User: My target is a bacterial sugar phosphate isomerase/epimerase: MPRRSFLAALGAGALGTGALLARNASAAPAARLDRIGLELYAVRKAMKENPEKTLAAIRAIGYTDVELLWSFKNFDRSTAQVKAALKAEGLTATSAHMAPETLLSEWSESLRTAKTLGHQYLVVPSLPSETKRSINAWKIWADRFNAAGEEARRAGIWLAFHNEPDHLRKVEGEIPLDVFLARTELKFVRFQLDVGNMLMGGGDPMDYLNRYKDRIGSFHLKNVVADRSKDTELGAGTFDLRAFLAAVPELAKKPCFVEQEGAADELASAKTNFEYLRGLSF

My starting design is a 92-residue minibinder: MKLYTDKEIKEYLKQIDKLYKKIVKEGKELAKKVKFRSKAHKEDFKVELRLILFYAKTAHKDADYADPGKILSQLKDAYQDLKDLREKYLNS

The predicted pose of the binder on its target:
Amino acid sequence: MPRRSFLAALGAGALGTGALLARNASAAPAARLDRIGLELYAVRKAMKENPEKTLAAIRAIGYTDVELLWSFKNFDRSTAQVKAALKAEGLTATSAHMAPETLLSEWSESLRTAKTLGHQYLVVPSLPSETKRSINAWKIWADRFNAAGEEARRAGIWLAFHNEPDHLRKVEGEIPLDVFLARTELKFVRFQLDVGNMLMGGGDPMDYLNRYKDRIGSFHLKNVVADRSKDTELGAGTFDLRAFLAAVPELAKKPCFVEQEGAADELASAKTNFEYLRGLSF
Amino acid sequence: MKLYTDKEIKEYLKQIDKLYKKIVKEGKELAKKVKFRSKAHKEDFKVELRLILFYAKTAHKDADYADPGKILSQLKDAYQDLKDLREKYLNS
């Protein structure tokens, strides 16, 4: 005899109507993260030693998506070598981090490389030193992002900006991340929200999710110890990542990349973090 | 990435490590010296110092993977930030 669904229990006030929506005995599956990505910075020591072996280990853990590090020259692999290594393991390089200077020369060639590698996103994680003391420098970079982002859209690529902890530190009385996000255009520039870096900067990831949900394209999933001084495994941190992810509109369409930094055993922590995320239900 | 000789890389990495250790040491010393007016004054200092030290630590962690000239420049910026923090909290 099948168990009654939760929906049947709702029906005291909605009675026959609720009963008419009755389902088969099986409940709908809980919402889960289908694709879980790894930001390769989290395993950079292993990648430096042997990229191909590390990608194999990442796939064996269960990761399906990676974020590449163009600023590390993909750990001394050519575009062709990276593409072959990803294909060998069935990994998708959904995204890559790149230096801000990449926007300033040969941007069309960079976009062609991103297409060759199958990237959905090209992400700049931080801006050059002139932005540490000048809000005007952030505005100039925002304008450059709008121009580069428009070109990226014509190539089917999203340009995005990623937050660091100090992007929340006031410069000339303003929060630079907010200035940048307000000045960049939603149709050209996305936001990669790094949860852990937001926490380390004294910010609230839920506040930024609520304010910027329409432009968030992807996430770095990073958790912190109670005093926000360093990373820890996702399930051991003080921030309720499950509650945060449950609040994300269209989560299934937004890549999530694990990025625990400084783990004593990078691959062991990557496995622990994968298992934590795979175990989440929404 | 700029091309460097092996000698230049070795010299940059030496300077990077030395400057990073100096930032950490002087940051700890500053934290011991400040006389805080209130809990809020202390918390503001702790947040600013944490951000400086996090930025420096990140630059230091990247030294073996990224352009070492850029890494050294980032550490010099962090050290300037630490000097500014010292002036703000000891000379205000």
């Amino acid at each position: 005899m099948p168990r009654r669904s939760f929906l049947a229990a709702l029906g005291a006030g909605a009675l026959g109507t609720g009963a008419l929506l009755a389902r088969n005995a099986s409940a709908a599956p809980a919402a889960r993260l289908d694709r879980i990505g790894l930001e390769l910075y989290a395993v950079r020591k292993a990648m430096k030693e042997n990229p191909e072996k590390t990608l194999a280990a990442i796939r064996a853990i269960g990761y399906t998506d990676v974020e590449l590090l163009w600023s590390f020259k993909n750990f001394d692999r050519s575009t062709a070598q990276v593409k072959a290594a990803l294909k060998a393991e069935g990994l998708t390089a959904t995204s890559a981090h790149m230096a801000p200077e990449t926007l300033l020369s040969e941007w069309s060639e960079s976009l062609r490389t991103a297409k060759t590698l199958g990237h959905q996103y090209l992400v700049v994680p931080s801006l050059p030193s002139e932005t540490k003391r000048s809000i005007n420098a952030w505005k100039i970079w925002a304008d450059r992002f709008n121009a580069a982002g428009e070109e990226a859209r014509r190539a089917g690529i999203w340009l995005a900006f990623h937050n660091e902890p100090d992007h929340l530190r006031k410069v000339e009385g303003e929060i630079p991340l907010d200035v940048f996000l307000a000045r960049t255009e939603l149709k050209f520039v996305r936001f990669q929200l790094d949860v852990g870096n937001m926490l380390m900067g004294g910010g609230d990831p839920m506040d930024y999710l609520n304010r910027y949900k329409d432009r968030i394209g992807s996430f770095h999933l990073k958790n912190v110890v109670a005093d926000r001084s360093k990373d820890t495994e996702l399930g051991a941190g003080t921030f309720d990542l499950r509650a945060f992810l449950a609040a994300v509109p269209e989560l299934a369409k937004k890549p999530c990349f694990v990025e625990q930094e400084g783990a004593a055993d990078e691959l062991a922590s990557a496995k622990t973090n994968f298992e934590y995320l795979r175990g989440l239900s929404f | 990435m700029k091309l460097y000789t092996d000698k230049e890389i070795k010299e940059y990495l030496k300077q990077i490590d030395k400057l990073y250790k100096k930032i950490v040491k002087e940051g700890k010393e500053l934290a011991k010296k400040v006389k805080f007016r209130s809990k809020a004054h202390k918390e503001d200092f702790k947040v600013e110092l944490r951000l400086i030290l996090f930025y420096a630590k990140t630059a230091h962690k990247d030294a073996d993977y990224a352009d070492p000239g850029k890494i050294l420049s980032q550490l010099k910026d962090a050290y300037q930030d630490l000097k500014d923090l010292r002036e703000k909290y000891l000379n205000s």

How does it sit?

Reply: Every structure and effect on binding here is a computational prediction, not a measurement. The binder mainly uses its second helix. There, Arg50 hydrogen-bonds to the backbone of target Met200, Leu51 and Phe54 rest against target Pro165, Asp62 hydrogen-bonds to target Tyr41, and Tyr65 lies against target Phe72 and Phe75. On the third helix, Asp81 and Asp84 form salt bridges with target Arg133.

User: Is aspartate in place of Glu48 expected to be affinity-enhancing or affinity-reducing?

Reply: Expected to be enhancing. On the second helix, Glu48 has no steady partner, whereas the shorter aspartate forms a salt bridge with target Arg169. Binder Asp44 and Val47 also engage that arginine, suggesting a better local fit, although binder Lys61 loses its bridge to target Glu261. This variant becomes the parent.

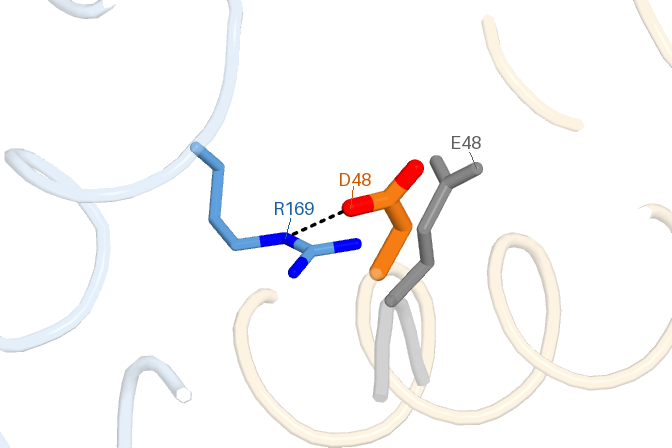
Aspartate in place of Glu48 near target Arg169, with the old side chain gray, the new one orange and target residues blue. Here and below, any dashes link polar atoms that lie close in one sampled model; some don't hold up in repeat predictions, and the text doesn't count them.

User: Does lysine in place of Asp48 make this a better binder?

Reply: No, it is predicted to be a far worse one. The complex no longer has a reliable pose. Replacing the acid that pairs with target Arg169 with a positive charge plausibly turns attraction into repulsion.

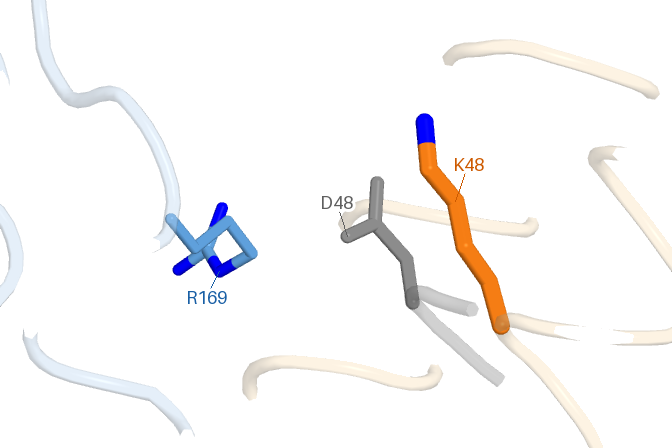
Lysine in place of Asp48, with target Arg169.

User: Give me a call on alanine in place of Tyr65: keep, cut, or indifferent?

Reply: Cut; predicted binding worsens sharply. The tyrosine lies against target Arg44, Lys48, Phe72 and Phe75, while alanine only grazes that lysine. Neighboring binder Asp64 and Ala66 lose contacts too, so the broad ring probably anchors this end of the second helix.

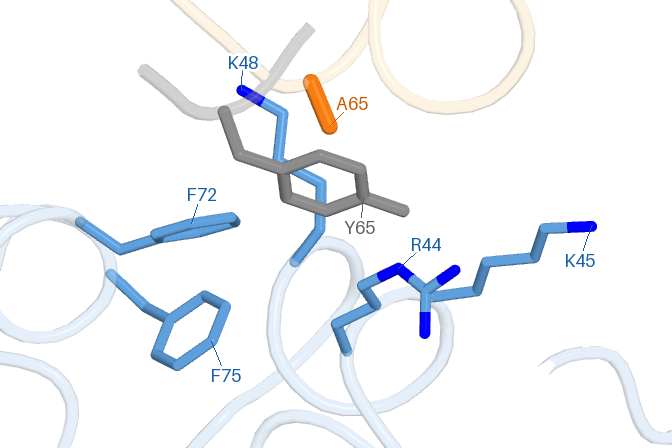
Alanine in place of Tyr65, with target Arg44, Lys45, Lys48, Phe72 and Phe75.

User: Is isoleucine in place of Arg50 an upgrade?

Reply: No, a predicted downgrade. Isoleucine's side chain cannot donate arginine's hydrogen bond to the backbone of target Met200, and it finds no lasting contact. Binder Phe54 also comes away from that methionine.

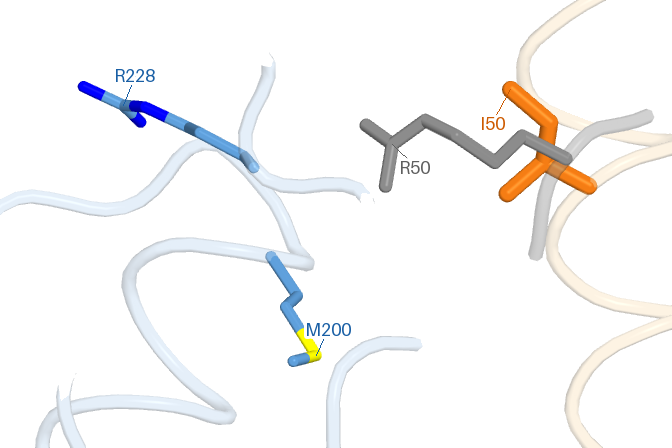
Isoleucine in place of Arg50, with target Met200 and Arg228.

User: Should I expect glutamate in place of Asp81 to boost binding?

Reply: No, expect essentially no change. Aspartate bridges target Lys132 and Arg133, while the longer glutamate keeps only the lysine and approaches the like charge of target Asp166. Binder Asp77 and Gln80 also lose contacts with that basic pair, so the patch seems to tolerate some rearrangement. The parent keeps Asp81.

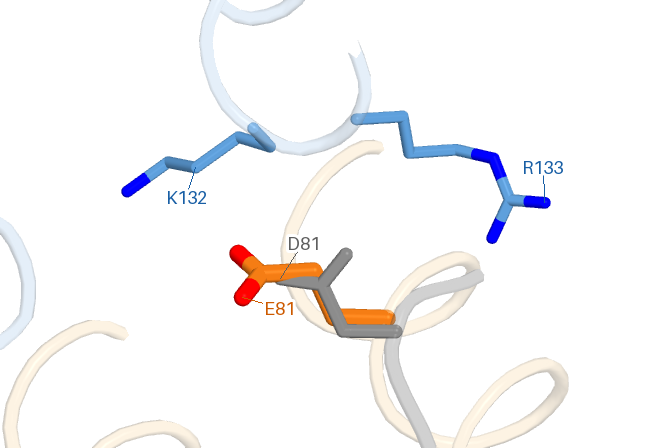
Glutamate in place of Asp81, with target Lys132 and Arg133.

User: Is phenylalanine in place of Tyr55 expected to enhance or reduce affinity?

Reply: Expected to reduce it. Both rings reach from the second helix to target Lys132. The missing hydroxyl may matter, but the contacts don't show why: those lost at binder Asp77 and Gln80 also vanish in the Glu81 variant without evident cost.

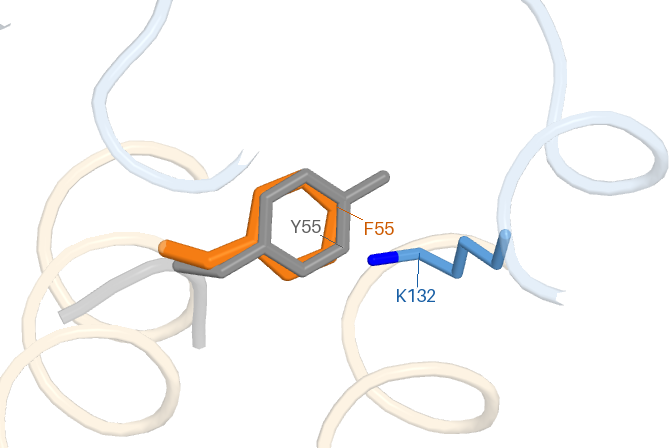
Phenylalanine in place of Tyr55, with target Lys132.

User: Does leucine in place of Arg50 make a better binder?

Reply: No, a worse one, as modelled. Leucine merely brushes target Ser229 and, like isoleucine, has no polar tip to bond with the backbone of target Met200.

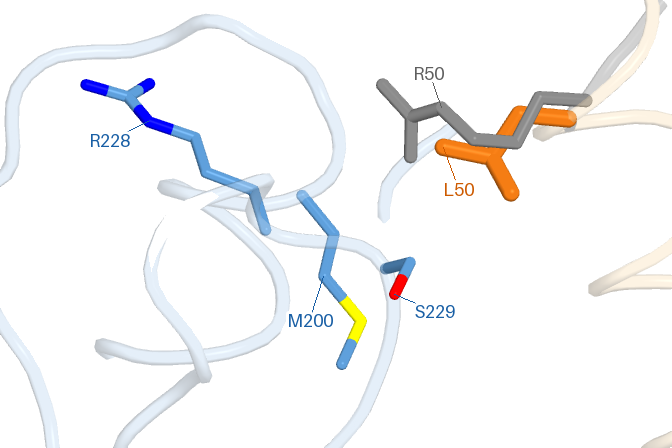
Leucine in place of Arg50, with target Met200, Arg228 and Ser229.

User: Keep, cut, or indifferent on tryptophan in place of Asp44?

Reply: Cut; computed binding worsens. This second-helix mutation removes a salt bridge to target Arg169, and the bulky, uncharged ring makes no stable contact in return. Charge appears more useful here than size.

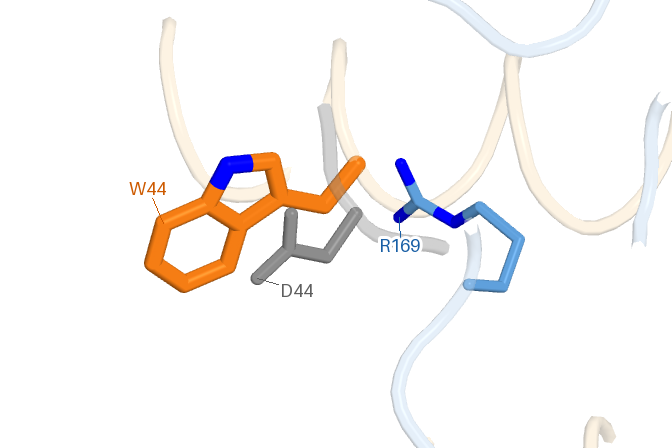
Tryptophan in place of Asp44, with target Arg169.

User: Is glutamate in place of Asp77 an upgrade?

Reply: No, the prediction is a downgrade. Either acid on the third helix touches target Ser129 and Lys132, but with glutamate the backbone hydrogen bond to target Arg133 disappears, as does binder Gln80's contact there. The Glu81 variant tolerates those losses, so the cause is unclear.

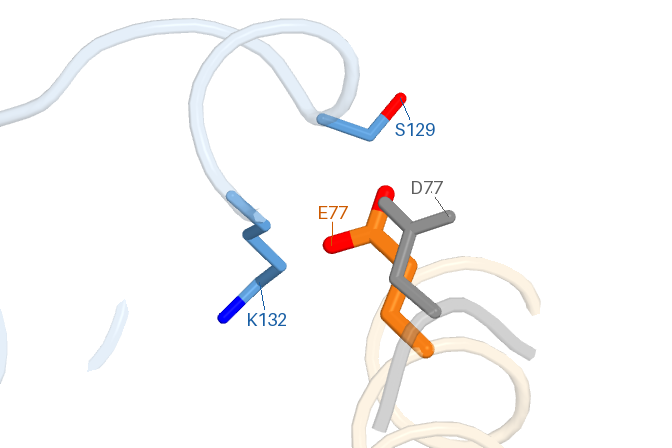
Glutamate in place of Asp77, with target Ser129 and Lys132.

User: Should I expect valine in place of Arg50 to boost binding?

Reply: No, expect a decline. Short, nonpolar valine gives up the hydrogen bond to target Met200 and has no consistent partner. Binder Asp44 and Val47 also let go of target Arg169.

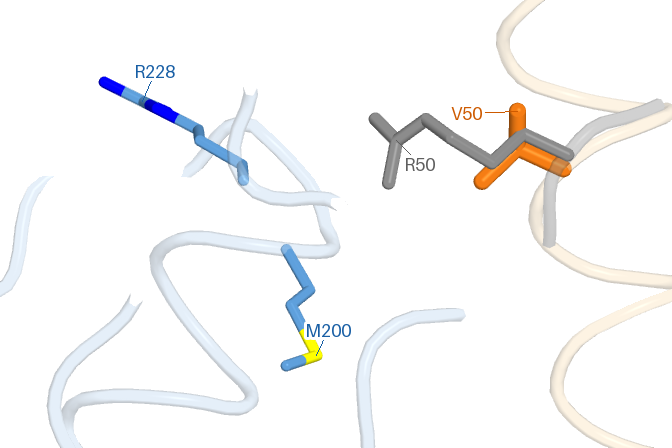
Valine in place of Arg50, with target Met200 and Arg228.

User: Is alanine in place of Asp62 expected to be affinity-enhancing or affinity-reducing?

Reply: Expected to be strongly reducing. Aspartate both touches and hydrogen-bonds to target Tyr41, and alanine does neither. Binder Tyr55, Asp64 and Ala66 also lose contacts, suggesting that the carboxylate helps seat this stretch of the second helix.

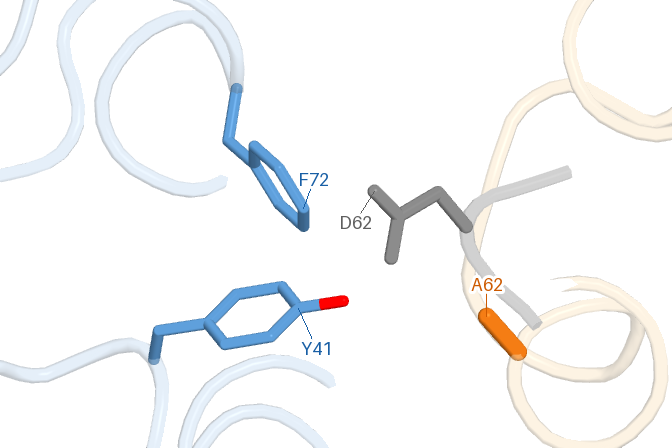
Alanine in place of Asp62, with target Tyr41 and Phe72.

User: Does arginine in place of Lys61 make this a better binder?

Reply: Yes, it is predicted to. In the parent, this second-helix lysine only sits near the like charge of target Arg44. Arginine still has that neighbor, but packs against it and target Tyr41, hydrogen-bonds to the tyrosine, and restores the salt bridge to target Glu261. Its longer reach and flat guanidinium group probably let it do all this at once. This variant, which retains Asp48, becomes the parent.

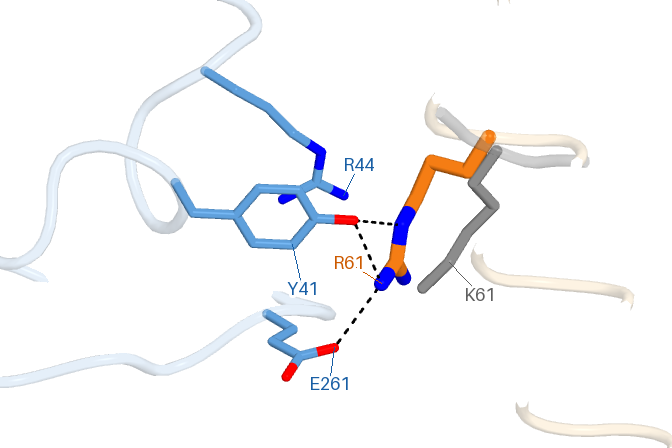
Arginine in place of Lys61, with target Tyr41, Arg44 and Glu261.

User: Give me a call on lysine in place of Arg50: keep, cut, or indifferent?

Reply: Cut; predicted binding is much worse. The parent's arginine bonds to the backbone of target Met200 and leans on target Ser229, while lysine only skims target Asp227. Positive charge alone seems insufficient, and all the replacements here point to a need for arginine's reach and hydrogen-bonding geometry.

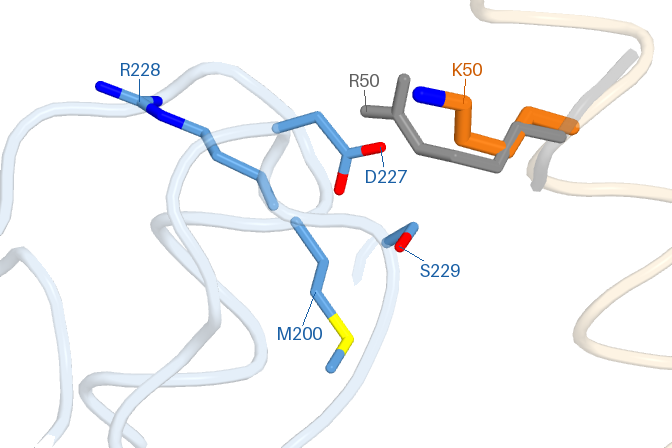
Lysine in place of Arg50, with target Met200, Asp227, Arg228 and Ser229.

User: Is tyrosine in place of Leu51 an upgrade?

Reply: No, a large predicted downgrade. Leucine nestles among target Pro165, Asp166, Arg169 and Gly201. Tyrosine keeps all but the glycine, yet binder Arg50 loses its hydrogen bond and binder Phe54 leaves target Pro165. The bigger ring may push its neighbors off the surface.

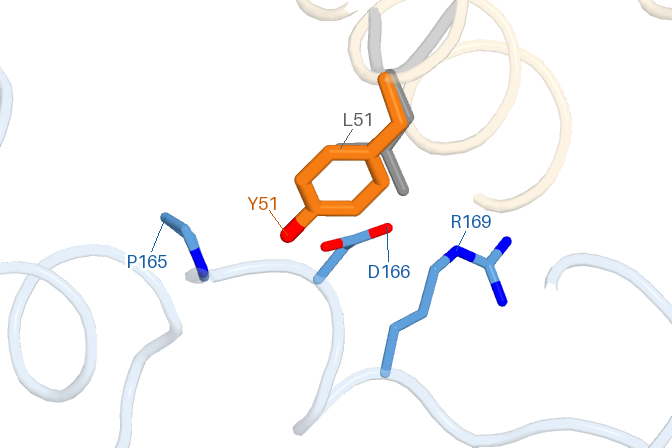
Tyrosine in place of Leu51, with the old binder laid onto the new pose beside target Pro165, Asp166 and Arg169.

User: Should I expect methionine in place of Leu51 to boost binding?

Reply: No, expect a steep decline. Methionine touches the same target residues as leucine, so local contacts don't explain it. Farther along the helix, binder Arg61 loses its hold on target Tyr41 and Arg44, hinting that side-chain shape at position 51 affects how the whole helix sits.

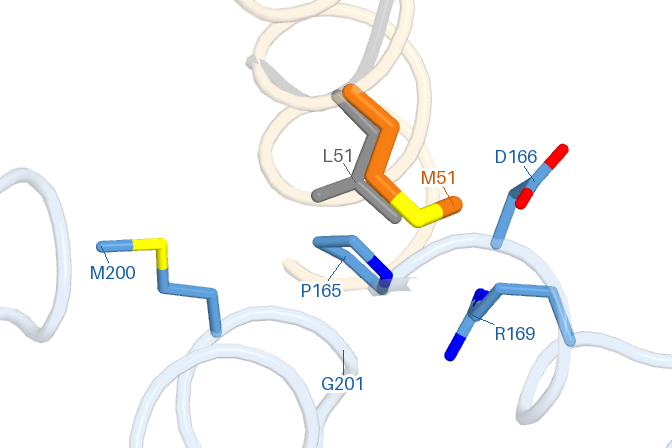
Methionine in place of Leu51, with target Pro165, Asp166, Arg169, Met200 and Gly201.

User: Which design comes out best overall?

Reply: The one with aspartate in place of Glu48 and arginine in place of Lys61. It is predicted to bind far better than the start, with a confidently modelled interface. Its sequence is: MKLYTDKEIKEYLKQIDKLYKKIVKEGKELAKKVKFRSKAHKEDFKVDLRLILFYAKTAHRDADYADPGKILSQLKDAYQDLKDLREKYLNS

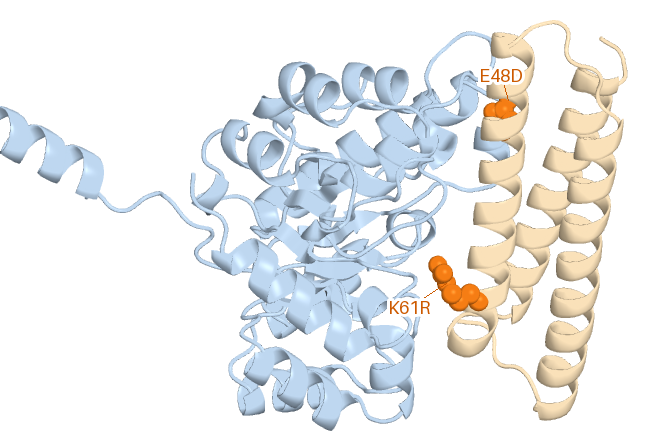
The final complex, with the target pale blue, the binder pale orange, and Asp48 and Arg61 as orange spheres.

User: What does this target want from a binder?

Reply: The predictions favor a second helix held at two patches. At one, aspartates at binder positions 44 and 48 pair with target Arg169, arginine at 50 reaches the backbone of target Met200, and leucine at 51 fits against target Pro165. At the other, arginine at 61 and aspartate at 62 hydrogen-bond to target Tyr41, while tyrosine at 65 covers target Phe72 and Phe75. They also favor tyrosine at 55, aspartate at 77, and third-helix acids facing target Lys132 and Arg133, with either acid serving at 81.

They disfavor a positive charge at 48, tryptophan at 44, aliphatic residues or lysine at 50, tyrosine or methionine at 51, and trimming 62 or 65 to alanine. Even conservative swaps shift predicted binding in either direction, so match length and shape as well as charge.